The target was a phage tail protein from Salmonella enterica, or possibly one domain of it. Its binding site was a largely helical surface that mixed hydrophobic, polar and charged side chains.

Target sequence: MSSLKKALLSATPEAVPCHLLGIDAFIRRMSAMELIQYDEGISAAREKDDARATVMLSAGLILSAMVTDKGVPYAREDLPTEEEIAGKFDHGAIIDAVSKIQRCSYGTLEEAEKN

Starting nanobody (VHH): QVQLVESGGGLVQAGGSLRLSCAASGRTSIIGTMGWFRQAQGKEREFVATINFLGDSTYYTNSVKGRFTISRDDATNTVYLQMNSLKPEDTAIYYCAASPLNLPPGKMLEFEVQYWGQGTQVTVSS

Predicted starting complex, target first:
């Protein structure tokens, strides 16, 4: 593997501190493909009025965004399932968590301009 | 934290027009999407239109396509619903809705709404 290819693909994402789902945690920026896949899934679920599917997709996005304070992903067995998240937290908490992940991932122009 | 205030409702003859306004105040920087729902007497509240603040994409329920236009004014944090060619079946309480989510194009679901306005009555007489 070329050194450039390895350097590009092995970079650890920045761990961003974030209070979500009642805890202080760390999240990462989502990849372009991850955001596209989430948006496509949400659009399909919304067209069918499938609230359950939107909640499950949202729980999945939240779990995939969570990292250690070093930006290292958790092993799957160390995380709750999407069903466990959807069963424990109200939709407002889930919406709040997703919105924070979106703002982190899109790097809102408004926040950048205020800084 | 976010407050939504609707205006512009009233009584109008069939075929007429109304323009609804929804002014957002408070922590408006957290809003990602705004839209309109309506509730006719004895019916469930239904989606009408949405505008996503990232890219200003819009979406309409089929029964209002071509007649209603949603728009926003970034400077005043106000969203408008221009309603043309009104029909008696458009009679309802119209609610402004806001979500912190940046929603892809498509209808907004009620559980995604974090902030509701008080509602404004629109009555279309035949």
């Amino acid at each position: 593997m070329s050194s450039l290819k390895k350097a590009l693909l092995s970079a650890t994402p920045e761990a961003v501190p974030c209070h979500l789902l009642g805890i202080d945690a760390f999240i990462r920026r989502m990849s372009a493909m991850e955001l596209i896949q989430y948006d496509e899934g949400i659009s399909a679920a919304r067209e069918k009025d499938d609230a359950r599917a939107t909640v499950m997709l949202s729980a999945g996005l939240i779990l995939s965004a969570m990292v250690t304070d070093k930006g290292v992903p958790y092993a799957r067995e160390d995380l709750p399932t999407e069903e466990e998240i959807a069963g424990k937290f109200d939709h407002g908490a889930i919406i709040d968590a997703v919105s924070k992940i979106q703002r982190c991932s899109y790097g809102t122009l408004e926040e950048a301009e205020k800084n | 934290q976010v407050q939504l205030v609707e205006s512009g409702g009233g009584l109008v003859q069939a075929g007429g027009s109304l323009r609804l306004s929804c002014a957002a105040s408070g922590r408006t920087s957290i809003i990602g999407t705004m839209g309109w729902f309506r509730q006719a007497q004895g019916k469930e509240r239904e989606f009408v239109a949405t505008i996503n603040f990232l890219g200003d994409s819009t979406y309409y329920t089929n029964s209002v396509k071509g007649r209603f236009t949603i728009s926003r004014d970034d400077a005043t944090n106000t969203v408008y619903l221009q309603m043309n060619s009104l029909k008696p079946e458009d009679t309802a309480i119209y609610y402004c809705a806001a979500s912190p989510l940046n929603l892809p194009p498509g209808k907004m679901l009620e559980f995604e709404v974090q902030y509701w306005g008080q509602g404004t009555q629109v009555t279309v007489s035949s």

All structures and outcomes were computed rather than measured, with each effect judged by comparing predicted interfaces. Residues are numbered sequentially along each chain, not by an antibody scheme.

The starting nanobody engaged the site mainly through CDR3. Its P100, L101 and Q114 gathered around target I95, while much of the stretch from L103 to E112 surrounded target R46. Each design was built on and compared with the template, the best sequence so far, which at first was this nanobody.

N102S with F111L was predicted to leave binding about the same. Serine kept the backbone hydrogen bond to target Q102. Leucine, like phenylalanine, rested against target A51 and H91 and made a backbone hydrogen bond to H91, although it no longer reached T54. Neither mutation was kept.

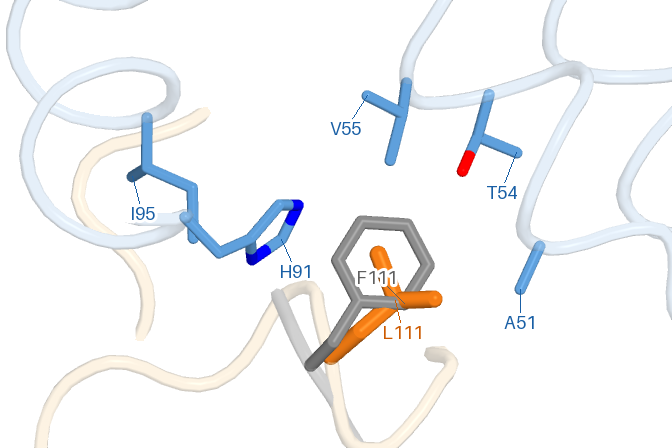
F111L is shown near target A51, T54 and H91, with the old side chain in gray, the new one in orange and target residues in blue. These views use one predicted model apiece and draw its polar contacts as dashes; only those that persist from model to model count as bonds in the text.

Combining L101R with F111G was predicted to weaken binding greatly. L101 had lain against target I95, V98 and S99, and F111 against A51, T54 and H91, but the variant could not be placed reliably. A charge on a hydrophobic patch or the loss of the aromatic ring could each have been responsible.

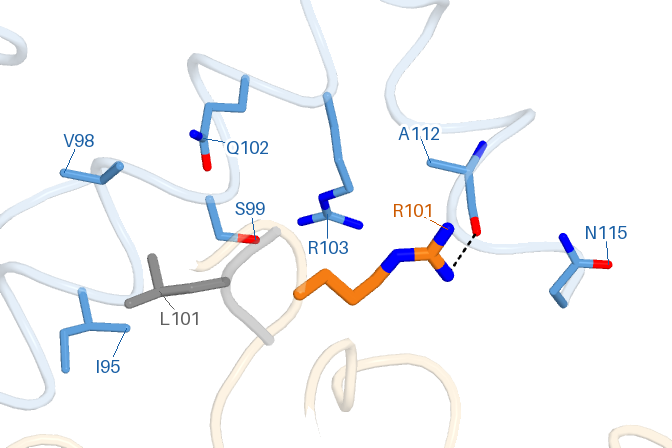
L101R is shown with target I95, V98 and S99.

N102Q performed on a par with the template in silico. The binder's new glutamine preserved the backbone hydrogen bond to target Q102 and also leaned against that residue. The added contact brought no clear benefit, so asparagine stayed.

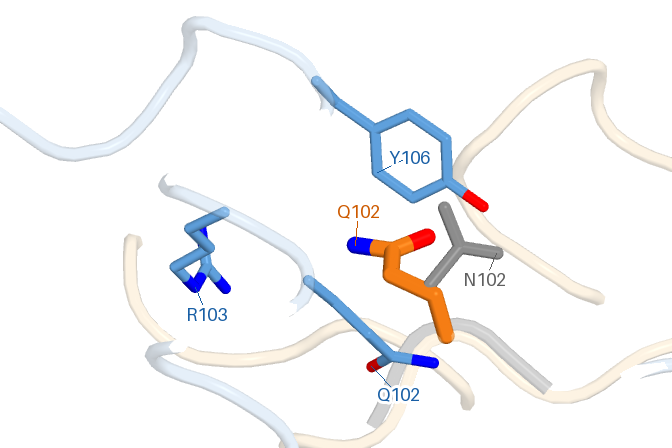
Binder mutation N102Q appears beside target Q102, R103 and Y106.

With F111N, the predicted stability of the complex hardly changed. Asparagine gave up the contacts with target H91 but hydrogen-bonded to T54 and the backbone of A51. Elsewhere, binder P100 and L109 gained contacts with target S99 and D49, respectively. These interactions may have offset the missing ring, and the template was retained.

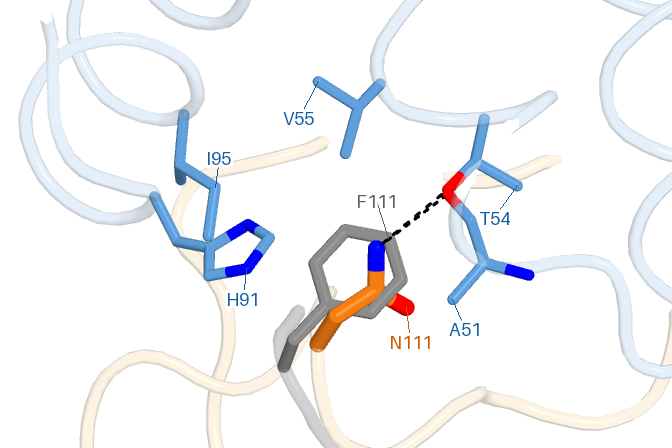
F111N is shown among target A51, T54 and H91.

The pair L101Y and P104Q was predicted to destabilize the complex severely. P104 had touched target D39 and I42 and made a backbone hydrogen bond to R46. No trustworthy pose emerged. Tyrosine may have crowded the patch around target I95, or removing proline may have loosened the loop.

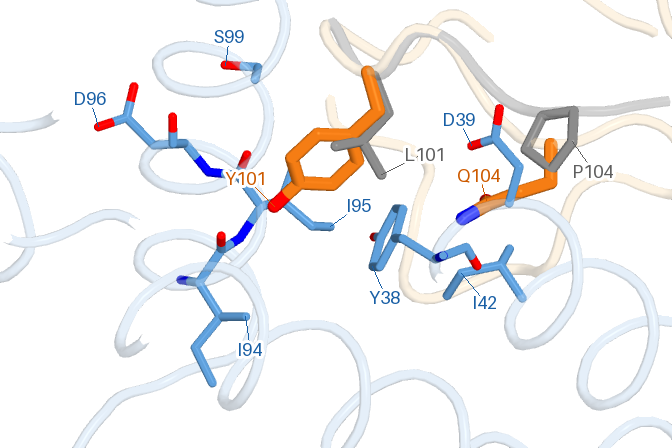
L101Y and P104Q are laid onto the template's pose, near target D39, I42 and I95.

I30N together with N102D underperformed in silico. The original residues had made backbone hydrogen bonds to target R103 and Q102, respectively. Such bonds need no particular side chain, and the variant's placement was uncertain, so the contacts did not explain the decline.

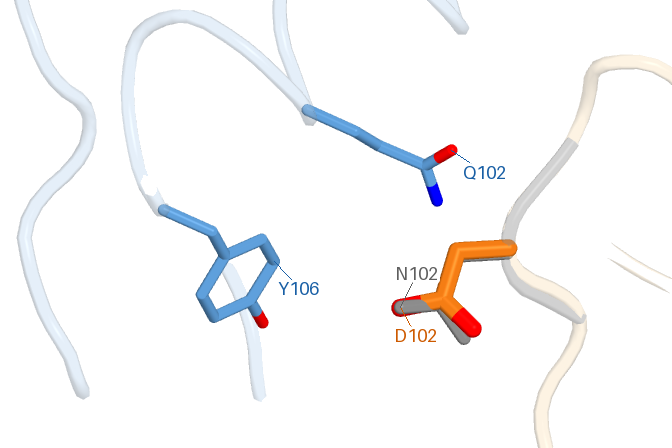
N102D is shown next to target Q102 and Y106.

On its own, L101F was predicted to diminish binding. Leucine's fit against target I95, V98 and S99 gave way to an uncertain pose. Because phenylalanine is also hydrophobic, the result suggested that size and shape mattered here, with a rigid ring fitting less well than a compact, branched chain.

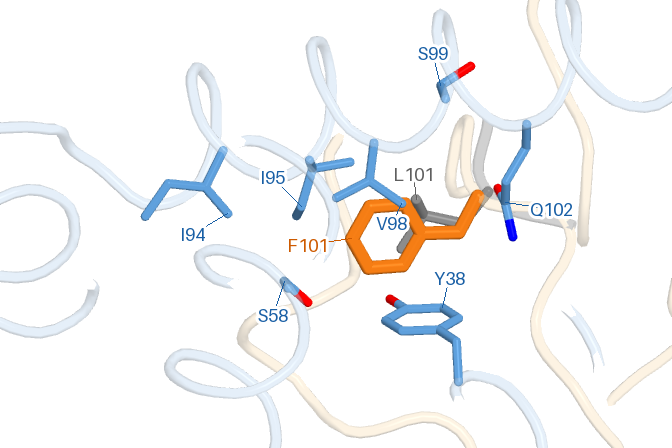
L101F appears with target Y38, I95, V98 and S99.

A design carrying L109V and E112R was predicted to weaken binding sharply. L109 had lain against target R46, and E112 had formed a salt bridge with it. Reversing that charge would replace attraction with repulsion, a plausible cause, though the variant had no dependable pose and the shorter valine may have contributed.

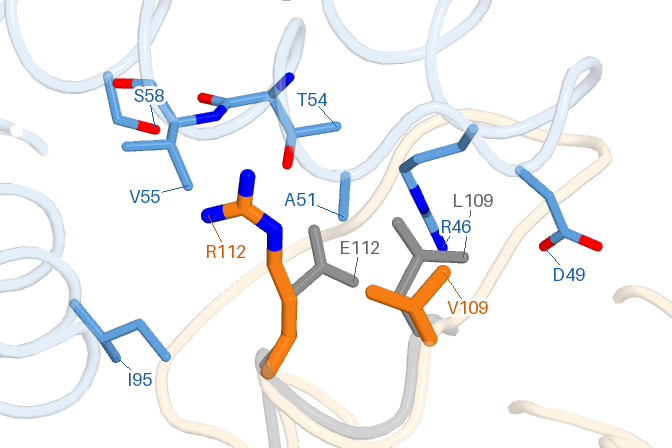
E112R and L109V are overlaid on the template's pose, near target R46, D49 and A51.

S29T made little difference to predicted binding. This CDR1 position exchanged a backbone hydrogen bond to target R103 for contact with target E110. The trade appeared even, and the mutation was not carried forward.

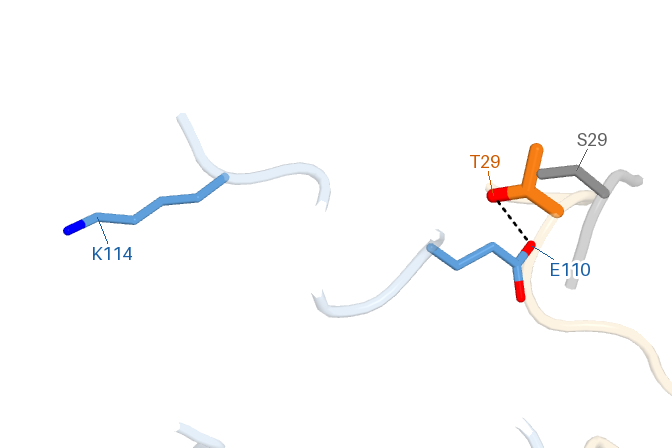
S29T is shown with target E110 and K114.

G106E was predicted to destabilize the complex. Glycine had made a backbone hydrogen bond to target R46, and although glutamate might seem a natural partner for arginine, the variant had no reliable placement. Glycine permits backbone angles that other residues resist, which this part of CDR3 may have needed.

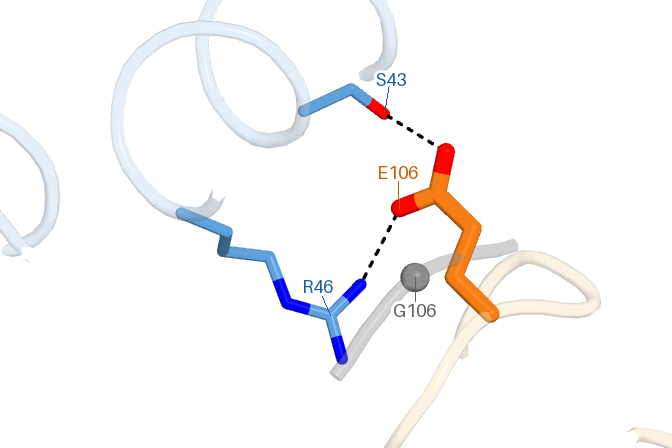
G106E appears beside target S43 and R46.

S29D with F111V was predicted to strengthen binding. Aspartate lost the backbone hydrogen bond to target R103 and only grazed R103 and K114, though their positive charges may have attracted it. Valine stayed against target A51 and H91, without the T54 contact or the backbone hydrogen bond, while binder E112 gained packing against target R46. Neither mutation could be credited alone, and both entered the new template.

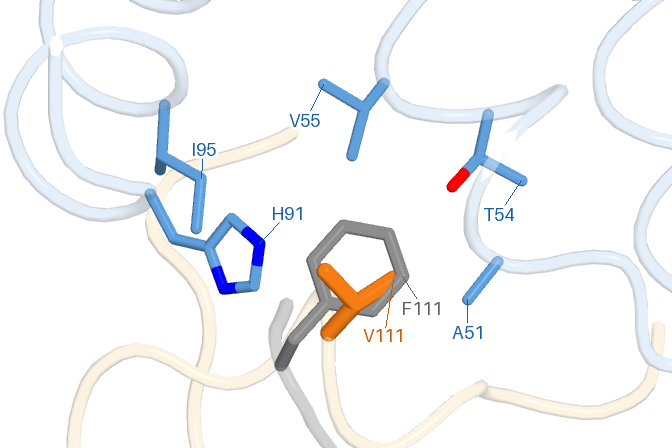
F111V is shown among target A51, T54 and H91.

Against that template, P100V underperformed in silico. Valine touched target I95 and S99 just as proline had, and binder L54 even gained contact with target Y106. The contacts offered no explanation, but proline's rigidity may have helped to shape the loop.

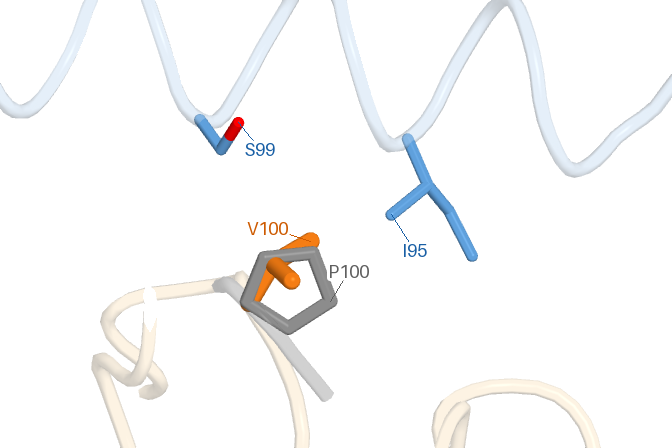
P100V is shown against target I95 and S99.

Introducing I30A and L101Y was predicted to diminish binding. I30 had made a backbone hydrogen bond to target R103, and L101 had covered target I95 and V98. The new pose was too uncertain to interpret. The result fitted the earlier trouble with rings at binder position 101, although I30A could not be excluded as a cause.

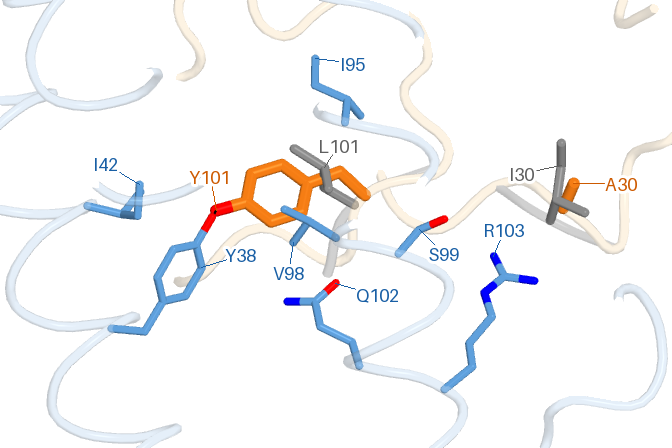
L101Y and I30A appear with target I95, V98 and R103.

For L101K, the prediction was weaker binding. Lysine still lay along target I95 and V98 and added a hydrogen bond to target Y38, while binder D29 gained a backbone hydrogen bond to target R103. The cost of fitting a longer, charged side chain onto a hydrophobic patch may have outweighed those bonds.

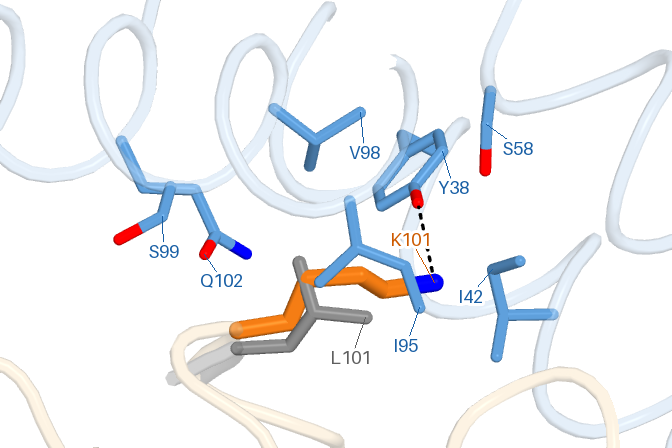
L101K is shown with target Y38, I95 and V98.

V111S was predicted to leave the complex about as stable as before. Serine only brushed target A51, H91 and their neighbours where valine had packed, and binder L54 picked up contact with target Y106. Position 111 again seemed tolerant, and valine remained in the template.

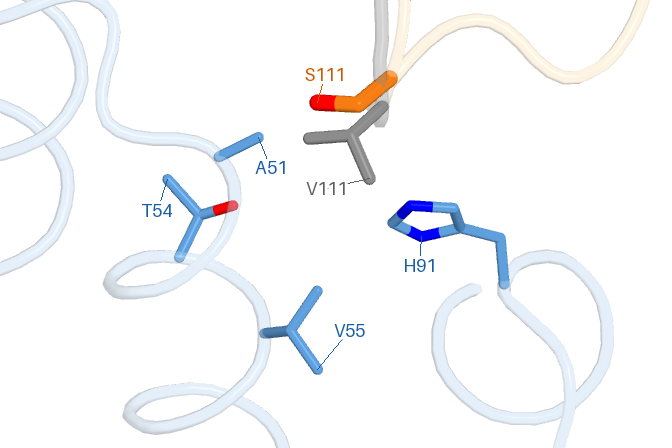
V111S appears near target A51, T54 and H91.

L103I was predicted to boost binding greatly. Leucine had scarcely reached target R46, whereas isoleucine settled against it. Binder P104 and G106 lost their backbone hydrogen bonds to R46, P104 left target I42, and binder L54 met target Y106. Isoleucine branches closer to the backbone, which may have reseated the loop around the arginine. The L54 contact was unlikely to be the whole explanation, since it had also appeared in designs that did not improve. L103I was kept.

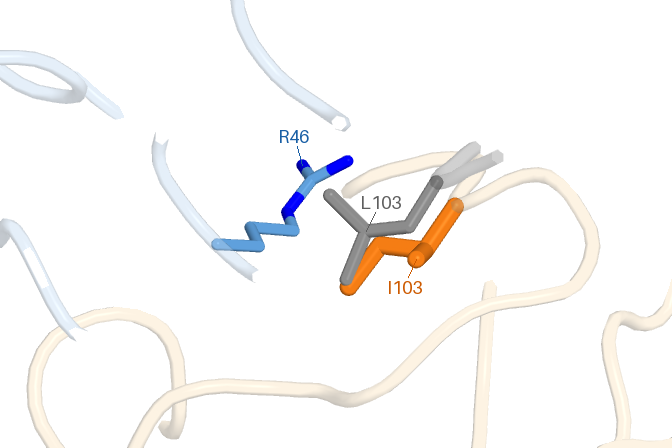
L103I is shown beside target R46.

The best design overall carried S29D, L103I and F111V. It far outperformed the starting nanobody in silico, and its interface was predicted with confidence.

Final sequence: QVQLVESGGGLVQAGGSLRLSCAASGRTDIIGTMGWFRQAQGKEREFVATINFLGDSTYYTNSVKGRFTISRDDATNTVYLQMNSLKPEDTAIYYCAASPLNIPPGKMLEVEVQYWGQGTQVTVSS

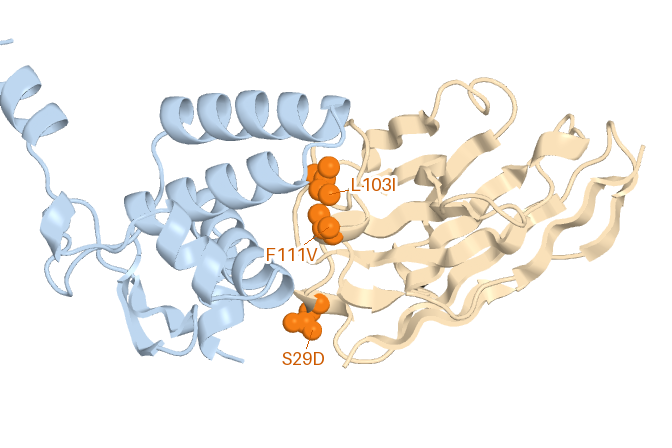
The whole final complex is shown with the target in pale blue, the binder in pale orange and the side chains that differ from the start as orange spheres.

For this target, the predictions favored a CDR3 that both enclosed target R46 and covered the hydrophobic patch at target I95 and V98. Around R46, that meant isoleucine at binder position 103, packing from K107 and L109, and an acidic E112 for the salt bridge, with K107 also pairing with target D49. At the patch, it meant proline at binder position 100 and leucine at 101. Binder positions 102 and 111 accepted several side chains, and aspartate at 29 and valine at 111 were supported only as a pair.

The predictions disfavored aromatic or positively charged residues at binder position 101, valine in place of P100 and glutamate in place of G106. Replacing P104 or reversing the charge of E112 also looked risky, though each was tested only alongside another mutation.